Side-chain edits to a nanobody modelled against a DUF4166 domain protein

The target was a DUF4166 domain-containing protein from Vannielia litorea, and the sequence used may represent one domain of it.

Target sequence: MTSPFAEALGADFTRLPPAVQALHAGPGRWAGQAEVTRGSHPLARLGLALGHFPPAGRGPVTVEIAPEGQGEAWVRRFGTHEMRSHIAPGPVERIGAITVALRLTADPEGISIAIDSTRAFGLPIPGWLAPRSISREGVDAQGRFTFDIGARLPGGALLIRYTGWLAPA

Starting nanobody: EVQLQESGGGLVQAGGSLRLSCAASGSTSSILAMGWYRQAPGKQREVVAVIFSGGITLYVDSVKGRFTISRDNAKNTVYLQMNSLKPEDTAVYYCNVYVGGGPDGSEWGKGTLVTVSS

Folding the sequences together gives this model.
């Protein structure tokens, strides 16, 4: 089974760093360290609750990736907090009540991830409320998979940012 | 746990109006959103309208301008005012509350039938 990220990137996927290819090669278990920063704006707090996003803090993280339907289930654990999502072809990611259509761009160092559109409960969120993403996956100097995933409201207020690294568990 | 009680369905002629009510009881302080879904015979359940804890509302395009969702926070009750009803609005209407955690974070009412005759 081809991961939704690998499918979307096609030939560009094979030019990514080995650690990035490995994480997106399909089912697997990963462990590492993460730092989570949460926004404080009331709309940010609501959005984070709708997706069951993790609390702020620094600590261990695990990621389990398994087949689910035509895509993948991703179970991220930040300490004792579980954040579950489903990534379907497109790619389209569902996180609690929130669904985002993703646009991926690959370069030799990693993947940039943008949000094309957002839905809540299947209903489109208007542009003045829709989150903006500037998110990257890459590698560190030790060759480990790294992530710097973040989103903000159109006015600039932070929703969430989580950064860190993962290695095979 | 949250329990839901819907009311307000019935038979109405095209062009008419109905108001659906859904009272929530139990552990209501954690409700993030309340909404209305509908299921017509032979069709999948579809979202109609959602109201978030902060008051923001979303509607499916086919009901915009005709339906209004609102919430009385003191009574933990959500309403759906349905105006200019069309035969295509005929369905069982379900109240829904969302408390988080994906699909397991939702509670559903038993549904109330709305029939719109031409």

The site was largely hydrophobic. It included the target's helical residues Leu43, Leu46, Ala49, Leu50, Trp128 and Leu129, Ala120 on a strand, and loop residues such as His52, Ala97, Phe121, Leu123, Ile125 and Pro126. Residues were numbered sequentially along each chain, without an antibody numbering scheme. All structures and outcomes were computed, and none was confirmed by experiment. Every edit was made in the nanobody, and each design was compared with its parent, the best design up to that point.

The first design combined Tyr59Leu in CDR2 with Gly101Ser in CDR3, and its predicted affinity for the target decreased sharply. Tyr59 had only grazed the target's Leu123, and Gly101 its His52. The variant could not be placed on the target with confidence. Such marginal contacts did not explain the loss, and neither edit could be singled out.

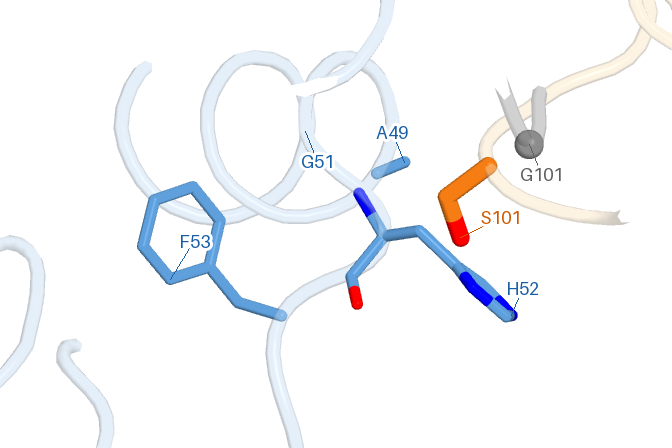
Gly101Ser overlaid on the parent's pose near target Ala49, Gly51, His52 and Phe53, with the old side chain in gray, the new one in orange and target residues in blue. Dashes in these pictures mark polar contacts in a single prediction; the discussion ignores those that don't recur across predictions.

Next to the parent, the Pro103Gly variant was predicted to bind far worse. Pro103, in CDR3, had made only a glancing contact with the target's Arg94, and no reliable pose emerged without it. Proline restricts the backbone whereas glycine frees it, so the cost may have come from a loosened loop.

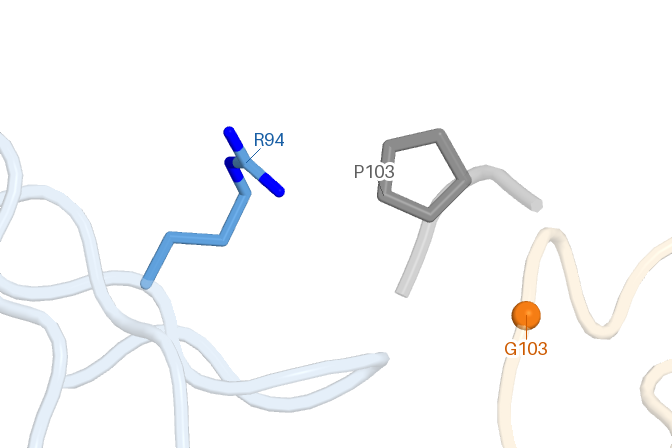
Pro103Gly overlaid on the parent's pose, with target Arg94.

When Ser30Asn and Phe52Ala were introduced together, modelled binding was greatly weakened. Ser30, in CDR1, had no consistent contact with the target, whereas Phe52, in CDR2, had rested against its Leu46, Leu50, Ala120 and Phe121. The variant's placement was uncertain. Removal of the ring was the likelier cause, although this pair alone could not establish that.

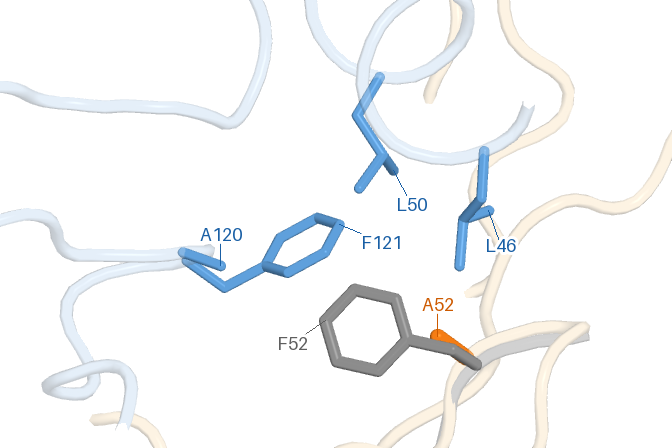
Phe52Ala overlaid on the parent's pose among target Leu46, Leu50, Ala120 and Phe121.

Ala33Gly in CDR1 with Val50Ala in CDR2 was expected to lower affinity substantially. Both original residues had lain against the target's Phe121, and Val50 had also met its Leu123. No dependable complex was obtained. Both edits removed nonpolar carbon from around the same aromatic ring, which probably left it poorly supported, but their shares could not be separated.

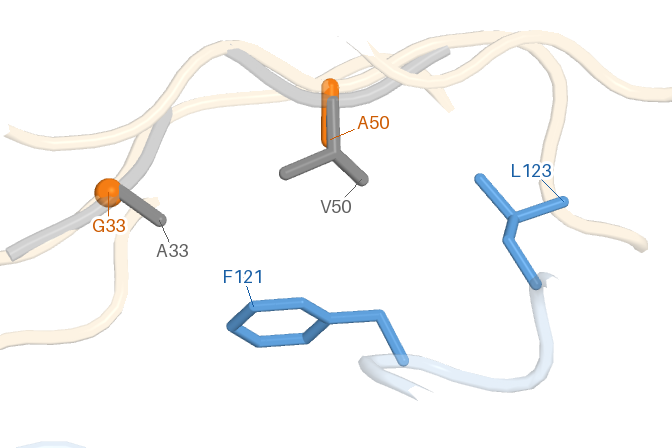
Val50Ala and Ala33Gly overlaid on the parent's pose beside target Phe121 and Leu123.

With Leu32Lys in CDR1, the modelled association seemed to deteriorate severely. Leu32 had covered the target's helical Ala49 and Leu50, and the lysine variant found no convincing pose. Those nonpolar side chains offered nothing to compensate a charged amino group, so burying lysine against them was presumably costly.

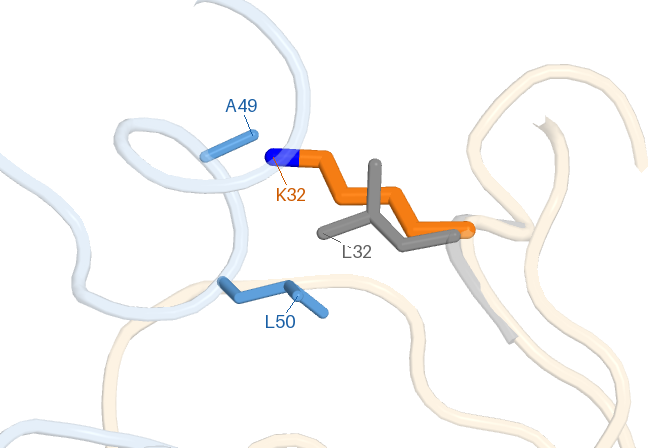
Leu32Lys overlaid on the parent's pose next to target Ala49 and Leu50.

The predicted affinity of the variant carrying Phe52Ala alone decreased steeply. Alanine's methyl group could hardly fill the space that phenylalanine had occupied among the target's Leu46, Leu50, Ala120 and Phe121, and the pose was again unresolved. This edit was therefore sufficient for a large loss without Ser30Asn, suggesting that the position needed a sizeable hydrophobic side chain.

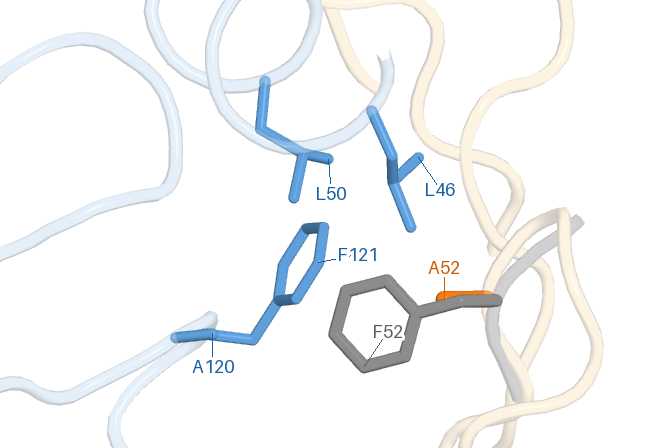
The single edit Phe52Ala overlaid on the parent's pose, with target Leu46, Leu50, Ala120 and Phe121.

Compared with the parent, still the starting nanobody, the Ile56Arg variant was computed to bind much worse. Ile56, in CDR2, had leaned on the target's Leu129, and with arginine the binder had no trustworthy placement. A charged guanidinium group was probably a poor match for this oily part of the site.

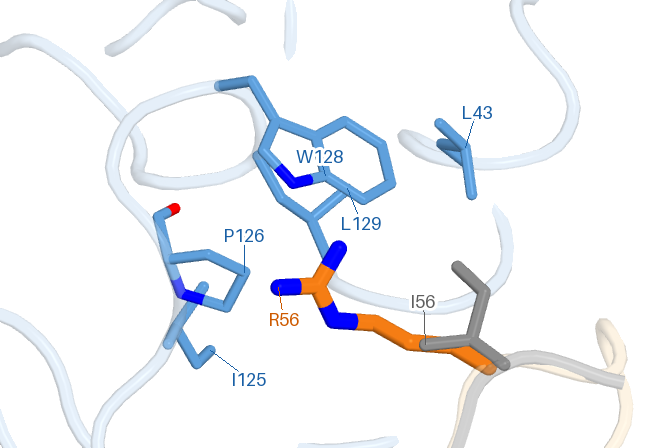
Ile56Arg overlaid on the parent's pose near target Leu43, Ile125, Pro126, Trp128 and Leu129.

When Phe52Leu and the CDR3 edit Tyr98Phe were introduced, predicted binding improved, and this design became the parent. Leu52 kept the contacts with the target's Leu46 and Phe121 but gave up Leu50 and Ala120. Phe98 packed against the target's Leu50, Ala97 and Phe121 as tyrosine had, without the hydrogen bond to the Leu50 backbone. Neither that bond nor a ring at binder position 52 was thus indispensable in the model. The less polar Phe98 may have suited its surroundings, or leucine may have fitted more easily, but the contacts did not explain the gain and neither edit was tested alone.

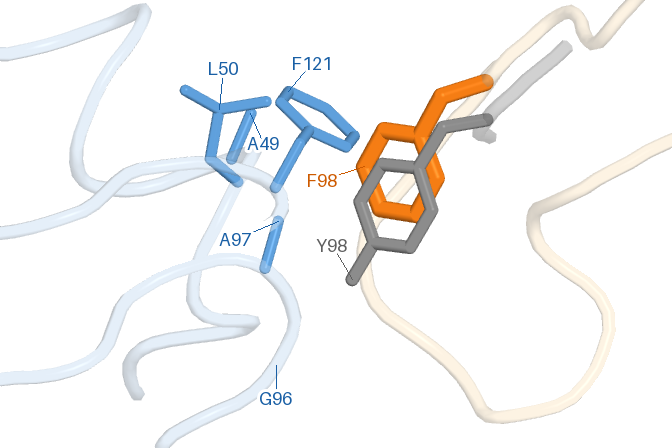
Tyr98Phe with target Ala49, Leu50, Gly96, Ala97 and Phe121.

Leu58Gln in CDR2 was expected to lower affinity markedly. In the new parent, Leu58 had nestled against the target's Leu123 and Ile125, whereas the glutamine variant gave no credible pose. Since the two residues are similar in size, the likely problem was a polar amide facing hydrocarbon side chains that could not hydrogen bond with it.

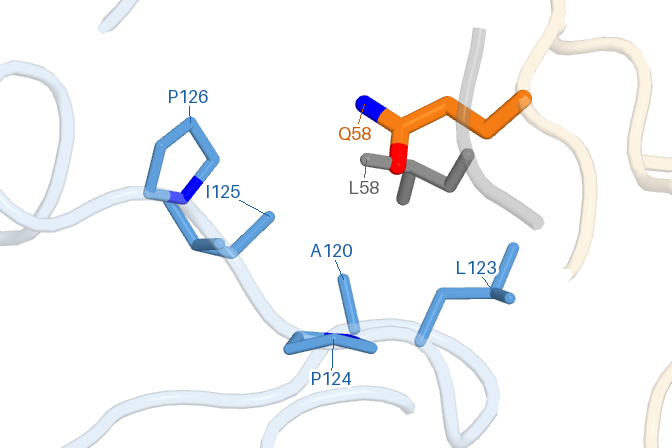
Leu58Gln beside target Ala120, Leu123, Pro124, Ile125 and Pro126.

With Val50Arg and Tyr59Arg, the computed association appeared to deteriorate badly. Val50 had sat against the target's Phe121 and Leu123, while Tyr59 had merely brushed Leu123. The variant could not be positioned reliably. A long, charged residue in valine's compact nonpolar space was a plausible cause, though Tyr59Arg may also have contributed.

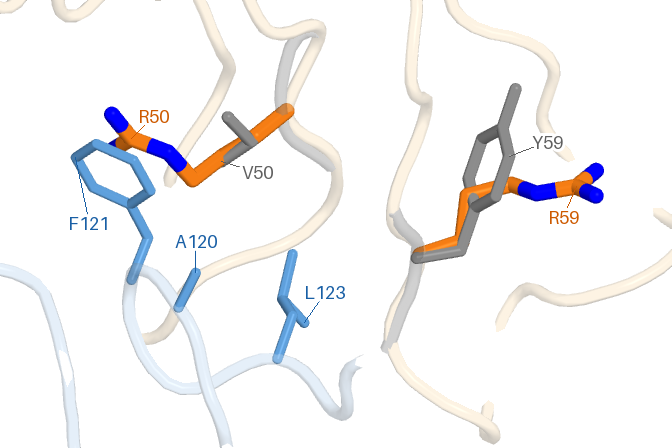
Val50Arg and Tyr59Arg overlaid on the parent's pose near target Ala120, Phe121 and Leu123.

The Ile56Phe variant's predicted affinity was roughly maintained, and the edit was not carried forward. Phenylalanine preserved isoleucine's contact with the target's Leu129 and also reached its Pro126, without evident benefit. Taken with the arginine result, this suggested that hydrophobic character mattered more here than exact shape.

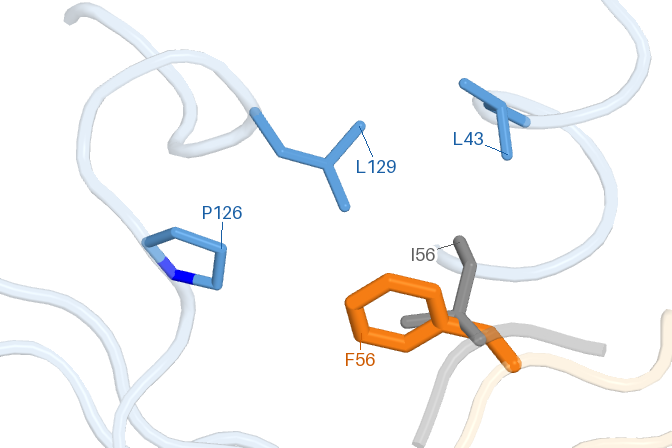
Ile56Phe with target Leu43, Pro126 and Leu129.

Next to the parent, the Ser106Arg variant was predicted to bind better, and it became the new parent. Ser106, in CDR3, had made no lasting contact, but arginine reached the target's Phe121. Elsewhere, the binder's Ile56 gained a contact with target Trp128, and its Pro103 settled against target His52. Arginine can lay its aliphatic stem or flat guanidinium group against an aromatic ring, which may have helped. Unlike the earlier charged substitutions, this one also displaced no hydrophobic contact.

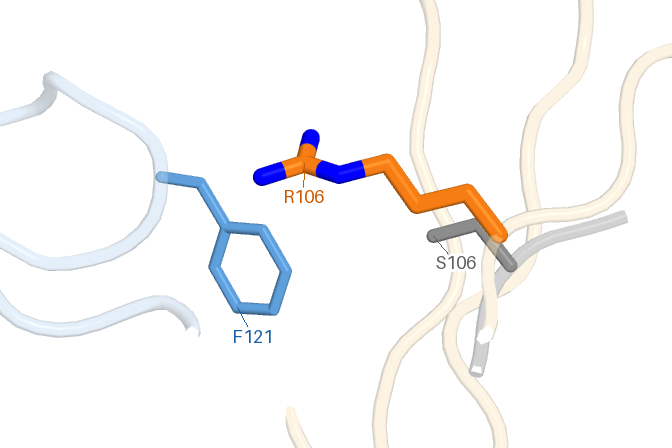
Ser106Arg with target Phe121.

When Leu52Gly and Pro103Gln were introduced into this parent, modelled binding was severely weakened. Leu52 had contacted the target's Leu46 and Phe121, whereas glycine made no steady contact. Gln103 lay against the target's Arg84 instead of the His52 that proline had met. Both positions had already proved sensitive, so lost packing and an altered loop could each have contributed.

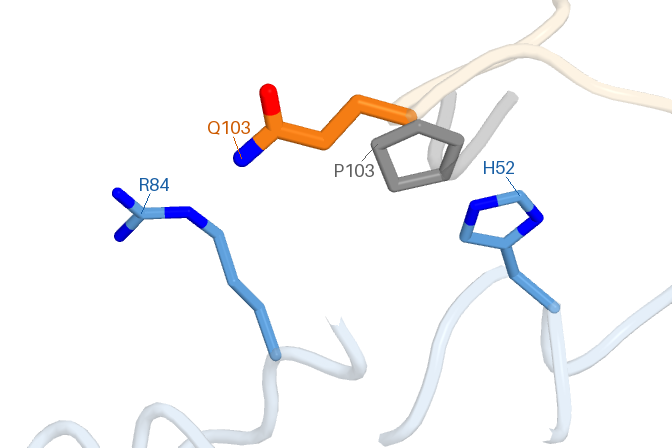
Pro103Gln with target His52 and Arg84.

Ala33Ile with Leu52Trp was expected to reduce affinity greatly. Ile33 kept alanine's contact with the target's Phe121 and added Leu46. Trp52 retained the target's Leu46 but exchanged Phe121 for Leu43 and Leu129. The binder's Phe98 gained target Ala49, yet Leu32 lost Ala49 and Leu50, and Ile56 lost Trp128. The added bulk of one or both edits had apparently shifted the binder, trading established contacts for less useful ones.

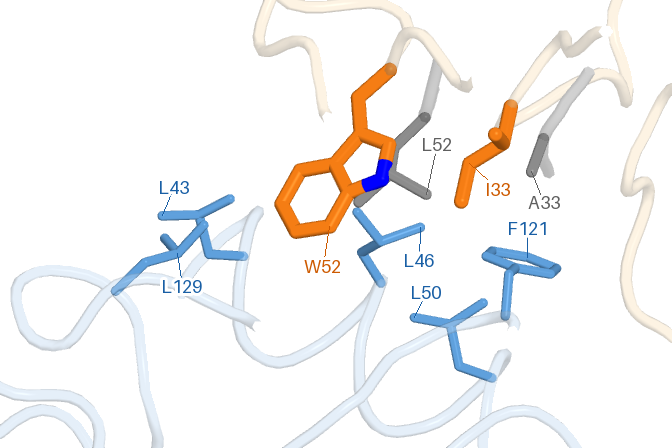
Leu52Trp and Ala33Ile among target Leu43, Leu46, Leu50, Phe121 and Leu129.

With Gly102Lys in CDR3, the modelled association seemed to hold, and the parent was retained. Lysine, like glycine, only skimmed the target's His52, although the binder's Val50 lost its contact with target Leu123. The side chain probably remained exposed to solvent, where a charge would cost little and add little.

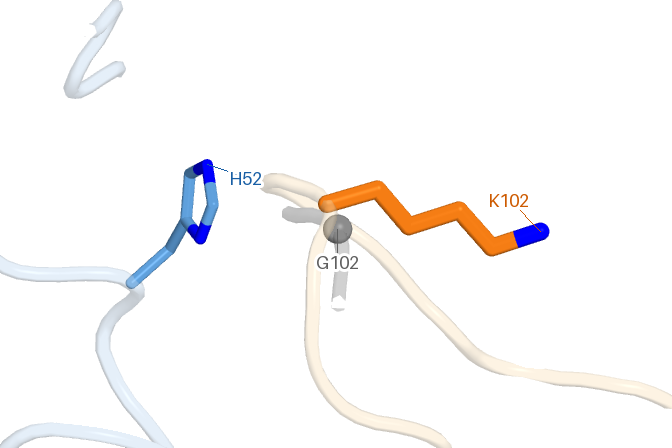
Gly102Lys near target His52.

The predicted affinity of the variant combining Ala33Ile and Val50Leu fell by a wide margin. Ile33 met the target's Leu46 in place of Phe121, and Leu50 of the binder kept only target Leu123. The binder's Leu52 also lost Phe121, while Leu32 again left the target's Ala49 and Leu50. New contacts from binder Ile56, Leu58 and Phe98 to target Leu43, Pro126 and Ala49, respectively, did not compensate. Crowding seemed to have pushed the binder away from Phe121. Ala33Ile was common to both designs that dislodged Leu32, making it a suspect, but it was never isolated.

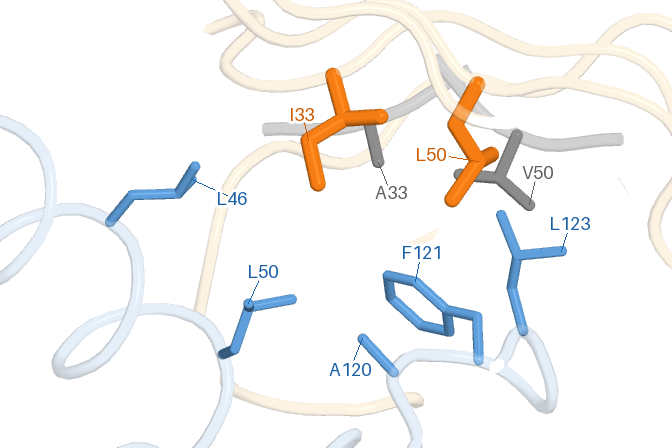
Val50Leu and Ala33Ile among target Leu46, Leu50, Ala120, Phe121 and Leu123.

The best design overall carried Phe52Leu, Tyr98Phe and Ser106Arg. It was predicted to bind far better than the starting nanobody, and its interface was modelled with confidence.

Final sequence: EVQLQESGGGLVQAGGSLRLSCAASGSTSSILAMGWYRQAPGKQREVVAVILSGGITLYVDSVKGRFTISRDNAKNTVYLQMNSLKPEDTAVYYCNVFVGGGPDGREWGKGTLVTVSS

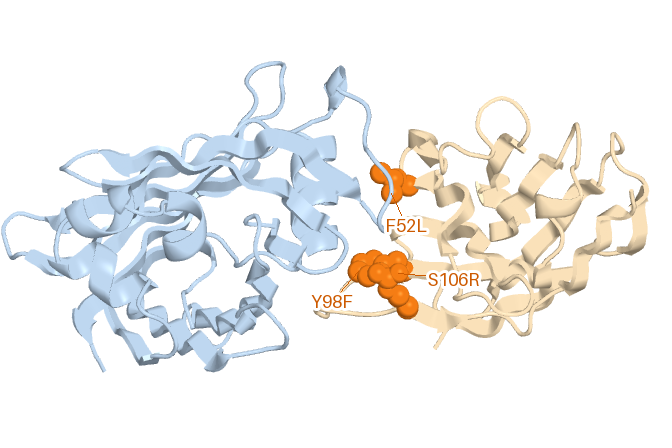
The whole final complex, with the target in pale blue, the binder in pale orange and the side chains that differ from the start as orange spheres.

Overall, the predictions favored a closely fitted hydrophobic surface centred on the target's Phe121, which was surrounded by the binder's Ala33, Val50, Leu52, Phe98 and Arg106. Binder positions 33 and 50 appeared to need compact nonpolar residues, since shrinking or enlarging the pair was unfavorable. Position 52 suited leucine or phenylalanine, and position 98 an aromatic ring that needed no hydroxyl. On either side, Leu32 covered the target's Leu46, Ala49 and Leu50, while framework Val47 and CDR2 Leu58 met its Leu123, with Leu58 also reaching Ile125. Position 56, facing the target's Trp128 and Leu129, accepted isoleucine or phenylalanine, and proline was preferred at position 103.

The predictions favored arginine at binder position 106 and tolerated lysine at 102, neither of which replaced a packing residue. They argued against charged or polar side chains in place of the hydrophobic contacts at 32, 56, 58 and probably 50, against cutting position 52 down to a very small residue, and against extra bulk that pulled the binder away from the target's Phe121 and Leu50.